# Side-chain swaps in a minibinder for a PepSY-like protein

The target is a putative beta-lactamase-inhibitor-like, PepSY-like protein from Cnuella takakiae.

Target sequence: MKSLLIAAALAVLTVSCNAQANAKDAVPQKVKESFAKMHPGVQAKWEKEDSDYEAIFRKTGKEMSVVFHEDGQLLEEETEILANQLPANALAYVSKQYPGKEVKEAAKIVDAFGKVVYEVVVAGKDLLFTPAGEFIKIVGQ

Starting binder: RRLSLDDDFLEPFIRLTADQAQKRLEAAREREALVAVRPDPDGKSVLVRIVYIRKKGREAERHYRVPLAIAAQPGIRELLRELAQ

Predicted complex (target, then binder):
Amino acid sequence: MKSLLIAAALAVLTVSCNAQANAKDAVPQKVKESFAKMHPGVQAKWEKEDSDYEAIFRKTGKEMSVVFHEDGQLLEEETEILANQLPANALAYVSKQYPGKEVKEAAKIVDAFGKVVYEVVVAGKDLLFTPAGEFIKIVGQ
Amino acid sequence: RRLSLDDDFLEPFIRLTADQAQKRLEAAREREALVAVRPDPDGKSVLVRIVYIRKKGREAERHYRVPLAIAAQPGIRELLRELAQ
């Protein structure tokens, strides 16, 4: 109990433990059904964020997550990718702006509108790019 | 099955009930999200776009449709007015 309240420093605080353990058991049936329809036979870890539910899983060797509204509607899907799966222009931008730095993580993010964004973690920063490889922003700026 | 882009599971705008709109807008205020509000061309709703930083540090963008009758409710109207940019 205290940890949930005191863990505020993170976001406000790392919300500890208790909510996450209960979120799996409280996942709405409509959300579970939507996930099973998208990814039949896949087991996921579930996390709650506000009124949204995130399924975290691996498929074909890739870390993936899907976020659902509490009514089971898809909000976004994130797929871990390799740096060589990024748009070529995005890799070129990263190499130019951060010479000698390696991409730590990359992901493809698709929202509920089908809008695609690529995220690159490099030099301690999260960069966003369009599918054409055009730089959008650094997250938080 | 489906990994991404062109699936019928993706909705352009999620229609909110009054309780859902209240919860989403309160969360947007608490997170200091960017909120844009526009009239729906259908004349029956407002379109609400919310951009915020998720707890895991990633930026998220959420798109909602709020019926006018719900958007006019005093609590929700006040949140929309306060938050809209």
């Amino acid at each position: 109990m205290k940890s949930l309240l005191i863990a505020a420093a993170l976001a406000v605080l790392t919300v500890s433990c208790n909510a996450q353990a209960n979120a799996k058991d409280a996942v709405p049936q409509k959300v579970k059904e939507s996930f099973a329809k998208m990814h039949p036979g896949v087991q996921a870890k579930w996390e709650k964020e506000d009124s949204d539910y995130e399924a975290i899983f691996r498929k074909t060797g890739k870390e993936m997550s899907v976020v659902f509204h509490e009514d089971g509607q898809l909000l976004e899907e994130e797929t871990e990718i390799l740096a060589n799966q990024l748009p070529a222009n995005a890799l070129a931008y990263v190499s130019k702006q951060y010479p000698g730095k390696e991409v730590k993580e990359a992901a493809k993010i698709v929202d509920a509108f089908g809008k695609v964004v690529y995220e690159v973690v490099v030099a301690g920063k999260d960069l966003l790019f369009t599918p054409a490889g055009e730089f959008i922003k650094i997250v938080g700026q | 099955r489906r990994l991404s882009l062109d699936d019928d599971f993706l909705e352009p705008f999620i229609r909110l009930t009054a309780d859902q709109a209240q919860k989403r807008l309160e969360a947007a205020r608490e997170r200091e999200a960017l909120v844009a509000v526009r009239p729906d061309p259908d004349g029956k709703s407002v379109l609400v776009r919310i951009v915020y930083i998720r707890k895991k540090g990633r930026e998220a963008e959420r798109h909602y449709r709020v019926p006018l009758a719900i958007a006019a409710q005093p609590g929700i109207r006040e949140l929309l007015r306060e938050l809209a940019q």

All structures and binding effects here are computed rather than measured, and they may be mistaken.

## The acidic face of the target

Could you say whether the binder swap Arg31→Lys is favourable for binding?

Prediction: No, unfavourable. The starting design remains the parent, the best design so far, on which each candidate is built. Arg31, in the binder's first helix, forms salt bridges with target Glu49 and Asp50. With lysine, no reliable bound arrangement emerges. The charge is unchanged, so arginine's longer reach and broader tip probably matter.

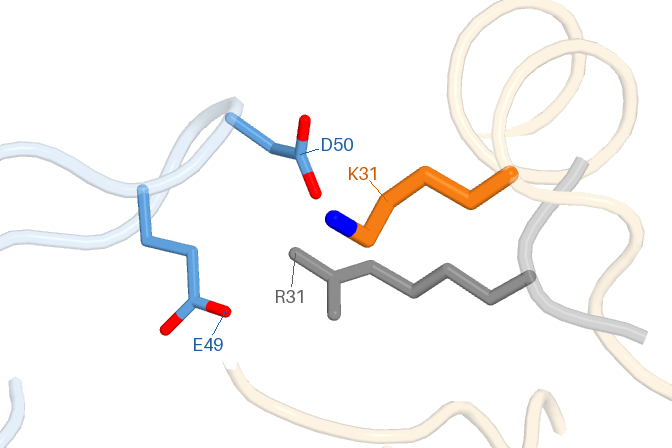
Arg31→Lys beside target Glu49 and Asp50, with the old side chain gray, the new one orange and target residues blue. Here and below, any dashes link polar atoms that lie close in one sampled model; a bond that most other predictions lack is treated as absent in the text.

Is the combination of Leu3→Trp, Gln20→Asp and Lys55→Arg bad news for binding?

Prediction: Yes, binding suffers badly, and the binder's placement becomes uncertain. In the parent, Leu3 has no lasting contact, Gln20 hydrogen-bonds to target Asp71, and Lys55 lies against target Glu49. An aspartate at 20 could repel Asp71, though no swap can be blamed individually.

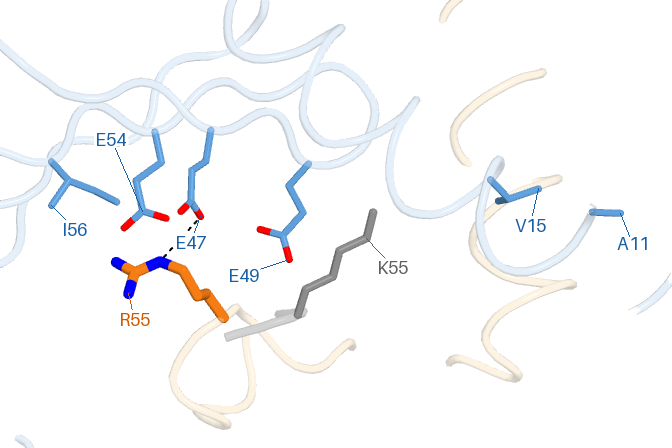
Lys55→Arg, with target residues including Glu47, Glu49 and Glu54.

Relative to the parent, does the candidate with Leu3→Tyr, Lys56→His and Arg62→Met bind more tightly or more loosely?

Prediction: More loosely. Binder Lys56 gives up salt bridges to target Glu54 and Glu78, and Arg62 those to target Asp52 and Glu76. In a shifted pose, Met62 rests on target His69 and Leu75, while His56 and Tyr3 only graze the surface. Lost charge pairing is a plausible cause.

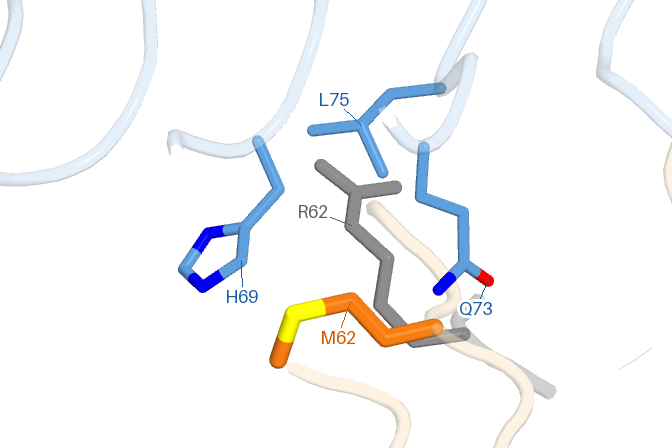
Arg62→Met near target His69, Gln73 and Leu75, with the old binder laid onto the new pose.

Are Arg58→Tyr, Glu59→Phe and His63→Leu together an upgrade or a downgrade?

Prediction: A large downgrade, with no convincing complex. In the parent's third strand, Arg58 pairs with target Glu78 and Glu119, Glu59 pairs with target Lys137, and His63 leans on target Phe113. The candidate removes both charges and the histidine ring at once, so their effects cannot be separated.

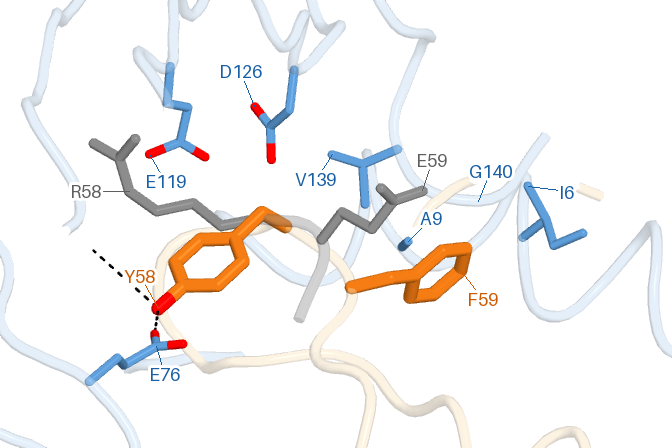
Arg58→Tyr and Glu59→Phe, with target residues including Glu76, Glu119 and Asp126.

## The binder's opening loop and first helix

Would Arg1→Tyr, Phe13→Asn and Arg54→Leu be a favourable set of swaps?

Prediction: Probably not, so the parent stays. The binder docks differently. Position 1 has no stable contact either way, and Asn13 loses the phenylalanine's hold on target Phe113. Leu54 sits against target Leu75 and Glu76, but cannot reproduce the arginine's salt bridges to target Glu49, Glu54 and Glu76.

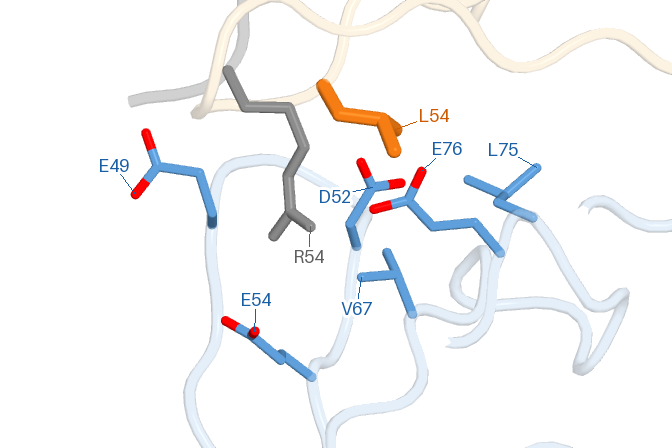
Arg54→Leu among target Glu49, Glu54, Leu75 and Glu76.

Do Leu3→Pro, Phe9→Trp and Leu16→Val spell trouble for binding?

Prediction: Yes, binding suffers. Of these loop residues, only Leu16 reaches the target in the parent, brushing His69, and none of the replacements holds a contact. Yet the pose shifts, and binder Arg24 trades target Asp52 for Asp71. The swaps may act indirectly, through the loop's shape.

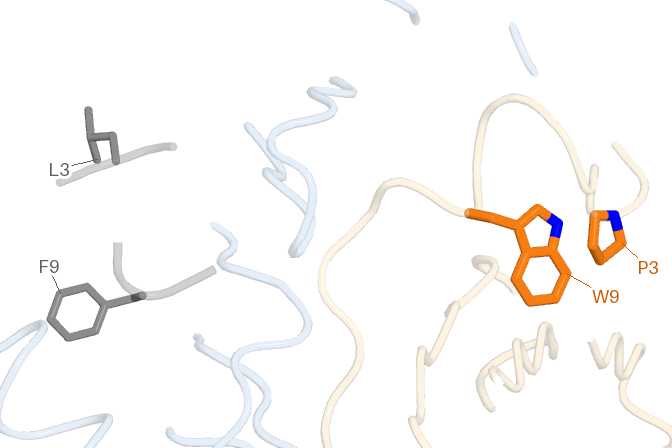
Phe9→Trp and Leu3→Pro, with the old binder laid onto the new pose and no target residue close enough to draw.

With Leu10→Gln, Pro12→Phe and Lys23→Arg, is the candidate a tighter or a looser binder?

Prediction: Much tighter, and it becomes the parent. Lys23 only skims target Ser51, whereas Arg23 hydrogen-bonds to it and forms a salt bridge with target Glu70, which binder Arg24 now engages too. Phe12 adds target Ala112 to the proline's contact with Phe113, while Gln10 lets go of target Leu74 and Ala112. The richer polar network is an appealing explanation, but the swaps arrive together.

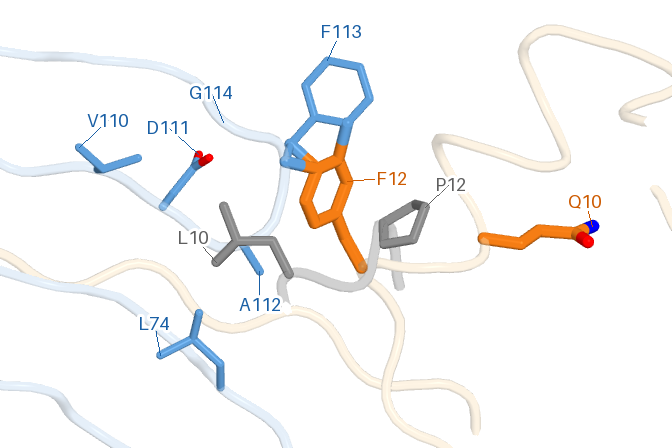
Pro12→Phe and Leu10→Gln near target Leu74, Ala112 and Phe113.

Do Arg23→Gln, Arg24→His and Ala27→Leu amount to an upgrade or a downgrade?

Prediction: A steep downgrade, leaving no dependable pose. In the parent, both arginines engage target Ser51 and Glu70, Arg24 also binds target Asp52 and His69, and Ala27 sits against target Asp50. Removing positive charge and adding hydrophobic bulk probably both suit this acidic patch poorly.

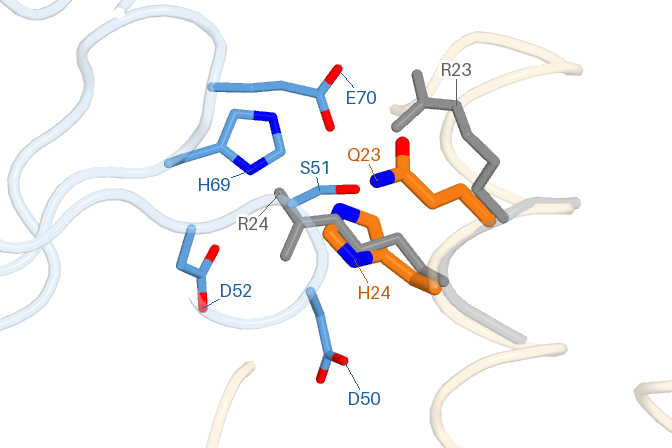
Arg24→His and Arg23→Gln near target Ser51, Asp52 and Glu70, with the candidate laid onto the parent's pose.

## Around target Glu49, His69 and Phe113

May we count Lys55→Leu as a favourable swap?

Prediction: No, it is strongly unfavourable, and the binder finds no clear placement. Lys55, in a binder loop, lies against target Glu49 and makes a backbone hydrogen bond to it. Leucine could in principle keep that bond, so the loss may reflect lysine's fit, its charge near the acid, or the loop's shape.

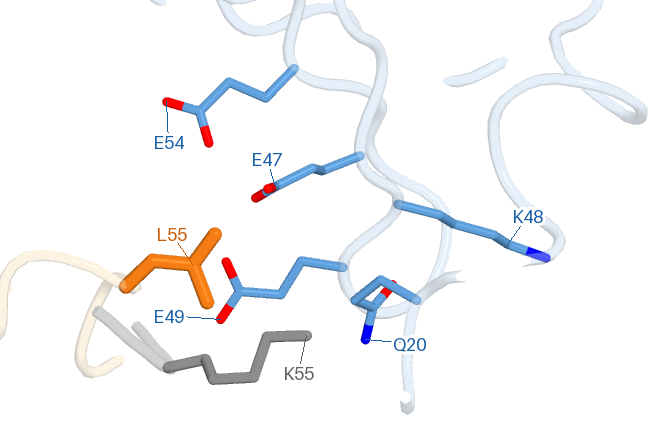
Lys55→Leu near target Glu47, Lys48 and Glu49, with the candidate laid onto the parent's pose.

Is Phe12→Pro bad news for binding?

Prediction: No, good news: binding rises, and this candidate is the new parent. Proline covers target Ala112 and Phe113 just as phenylalanine does. Binder Glu61 gains contact with Phe113, though Glu59 loses its salt bridge to target Lys137. Proline may help by stiffening the loop. Since this restores the starting residue, the earlier gain belongs to Gln10, Arg23 or both.

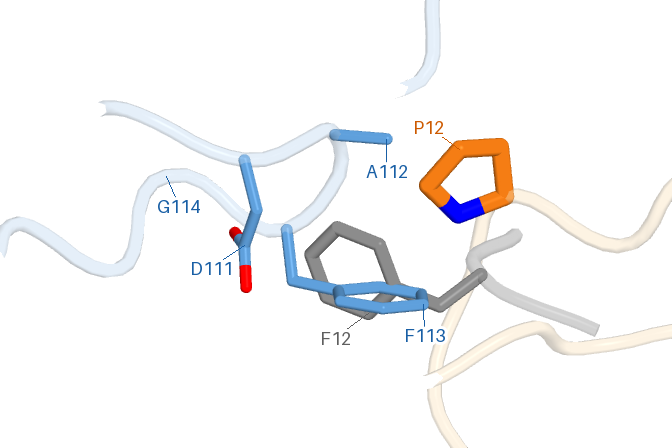
Phe12→Pro beside target Ala112 and Phe113.

Does Ile14→Leu make the binder tighter or looser than its parent?

Prediction: Far looser. Both side chains rest on target His69 and Gln73. Elsewhere, binder Glu61 leaves target Phe113 and some polar contacts appear, none of which explains so large a drop. Isoleucine's branch near the backbone may help position the loop.

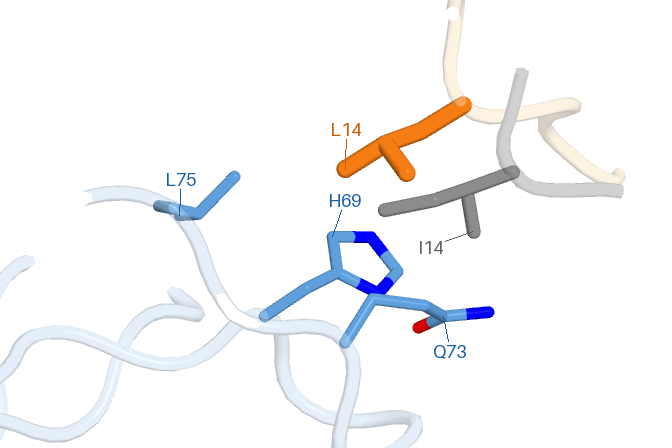
Ile14→Leu beside target His69, Gln73 and Leu75.

Is the candidate with Gln10→Pro, Arg24→His and Arg31→Lys an upgrade or a downgrade?

Prediction: A major downgrade. Pro10 settles onto target Phe113, which Gln10 merely grazes. His24 keeps the hydrogen bond to target His69 but loses Ser51 and the salt bridges to Asp52 and Glu70. Lys31 pairs with target Asp50 and no longer with Glu49. The shorter replacements seem unable to span neighbouring acids, and Lys31 has already fared worse alone in the starting design.

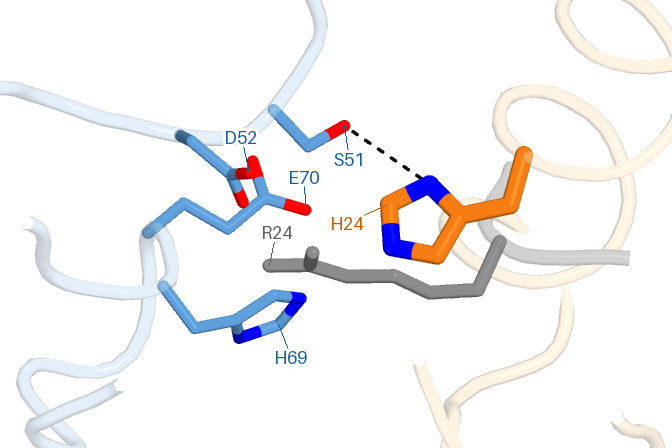
Arg24→His among target Ser51, Asp52, His69 and Glu70.

Taken together, are Arg24→Leu, Ala27→Ser and His63→Pro favourable?

Prediction: No, highly unfavourable, with no trustworthy docking. Leucine cannot make Arg24's polar bonds to target Ser51, Asp52, His69 and Glu70. Ala27 has only a glancing contact with target Asp50 to lose. Proline removes the histidine that meets target Phe113 and may distort the binder's strand. The blame cannot be divided.

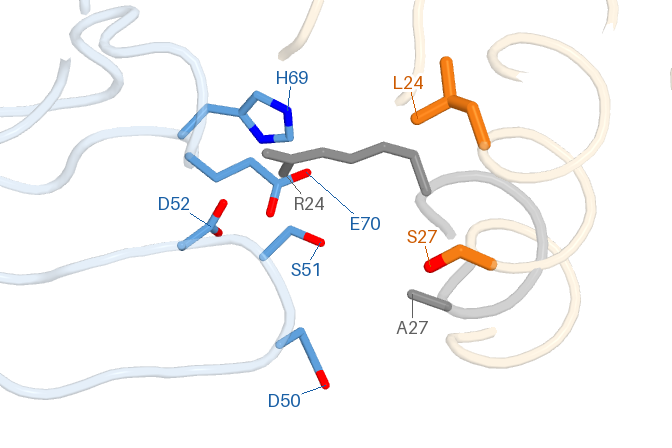
Arg24→Leu and Ala27→Ser near target Asp50, Ser51, Asp52 and Glu70.

## The binder's strands and loops

Does Gly57→Asp hurt binding?

Prediction: Yes, severely. Gly57, in the third strand, only brushes target Val139 and Gly140. Aspartate gains a salt bridge to target Lys137 and a hydrogen bond to the Gly140 backbone. However, the pose shifts, parting binder Pro12 from target Ala112 and binder Ile14 from target His69. Glycine's small size or backbone freedom seems worth more than the new bonds.

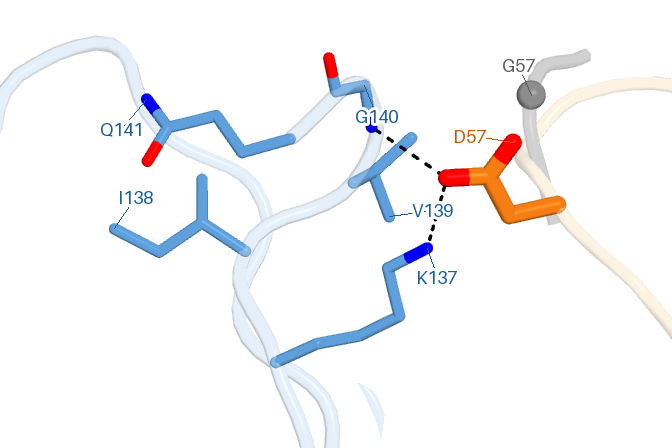
Gly57→Asp beside target Lys137, Val139 and Gly140.

Compared with the parent, is the Arg58→Met candidate tighter or looser?

Prediction: Neither; affinity roughly matches, and the parent is kept. Arg58 here forms salt bridges with target Glu76 and Glu78 and lies across target Ile109 and Leu128. Methionine retains only the Leu128 contact. These salt bridges apparently add little net benefit, perhaps because pairing charges costs them their contact with water.

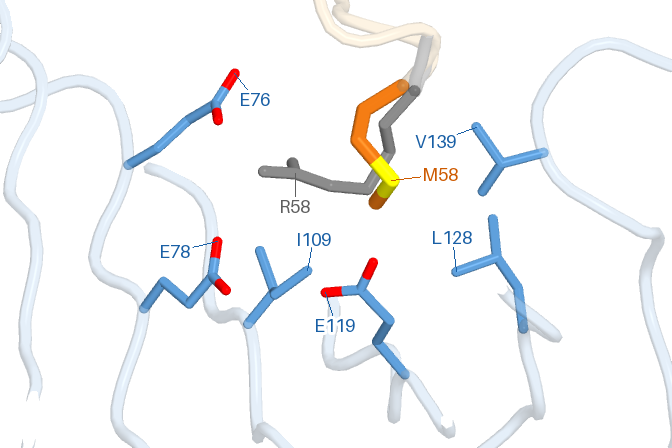
Arg58→Met near target Glu76, Glu78, Ile109 and Leu128.

For binding, is His63→Ser an upgrade or a downgrade?

Prediction: A large downgrade. His63 rests against target Phe113, while serine holds no contact. Binder Arg31 also loses its salt bridge to target Glu49, and binder Lys55 its backbone bond there. The histidine ring may steady the wider interface, which fits the poor showing of the candidates carrying leucine or proline here.

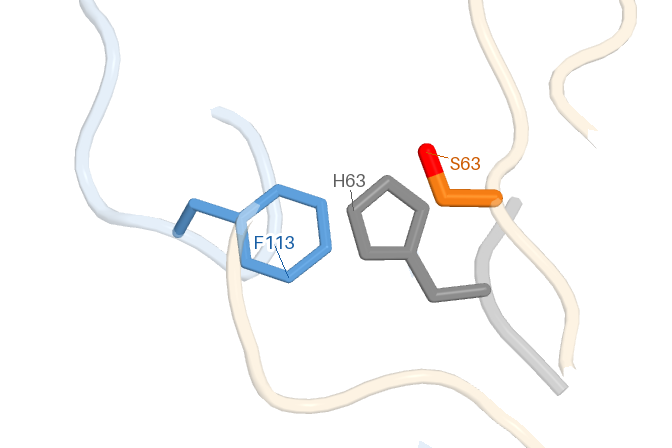
His63→Ser beside target Phe113.

Could Arg54→Lys be called a favourable swap?

Prediction: No, it is very unfavourable, and no well-defined complex forms. From the binder's second strand, Arg54 bridges target Glu49, Glu54 and Glu76. Lysine keeps the charge but lacks the flat, forked tip that can bond in several directions. That geometry is probably what this acidic cluster needs, and the earlier leucine lacks it too.

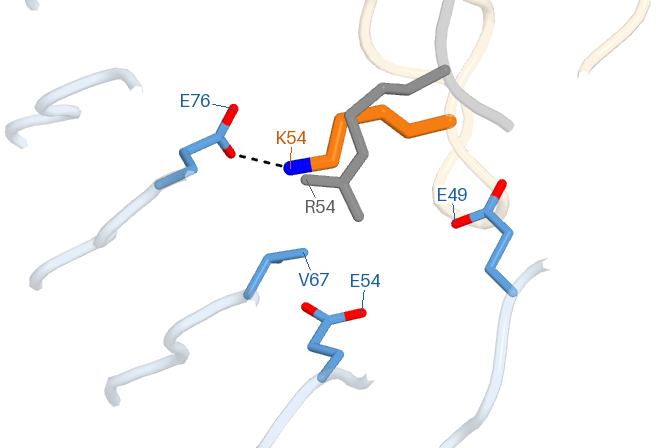
Arg54→Lys among target Glu49, Glu54, Val67 and Glu76.

Is Leu16→Lys bad news for the complex?

Prediction: Yes, binding suffers greatly, and the pose becomes unreliable. Leu16 has only a faint contact with target His69, too little to explain the result. It may support the binder's own structure, a role that neither charged lysine nor the earlier, shorter valine would necessarily fill.

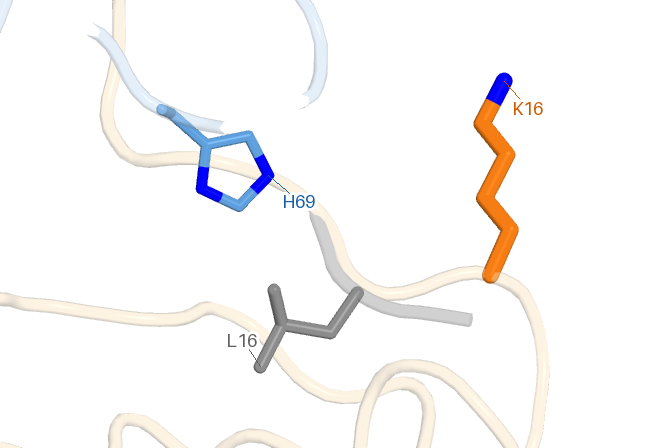
Leu16→Lys near target His69, with the candidate laid onto the parent's pose.

## What this target wants

The best design carries Leu10→Gln and Lys23→Arg, with proline restored at 12. It is predicted to bind far better than the starting design, through a confidently modelled interface.

Final binder: RRLSLDDDFQEPFIRLTADQAQRRLEAAREREALVAVRPDPDGKSVLVRIVYIRKKGREAERHYRVPLAIAAQPGIRELLRELAQ

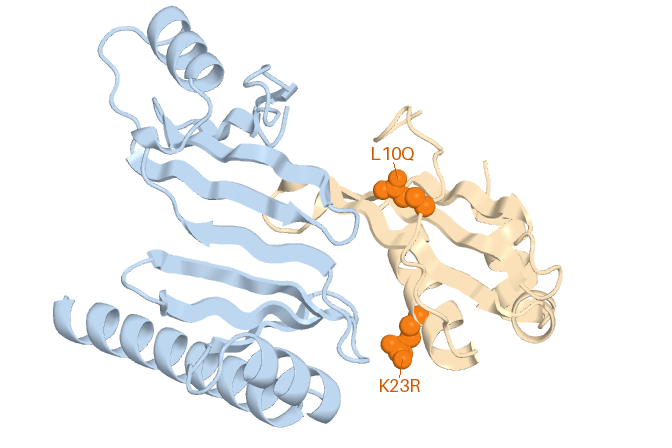
The final complex, with the target pale blue, the binder pale orange and the side chains that differ from the start as orange spheres.

The predictions favor long, positively charged side chains across the target's acidic face. Binder Arg54 meets target Glu49, Glu54 and Glu76, and binder Arg31 meets Glu49 and Asp50; lysine is a poorer choice at both. Lysine suits position 55, beside target Glu49. Binder Arg23 and Arg24 serve the patch around target Ser51, Asp52 and Glu70, and Gln20, Lys56 and Arg62 extend the polar network, although these five are only ever swapped in combination. Position 58 is more forgiving and accepts methionine.

Away from the acids, the predictions favor particular shapes: binder Pro12 and His63 against target Phe113, and binder Ile14 against target His69 and Gln73. They also favor keeping Gly57 and Leu16, despite their faint contacts. The things to avoid are stripping charge from the acid-facing positions other than 58, assuming that similar side chains are interchangeable, and adding a local bond that displaces the rest of the interface.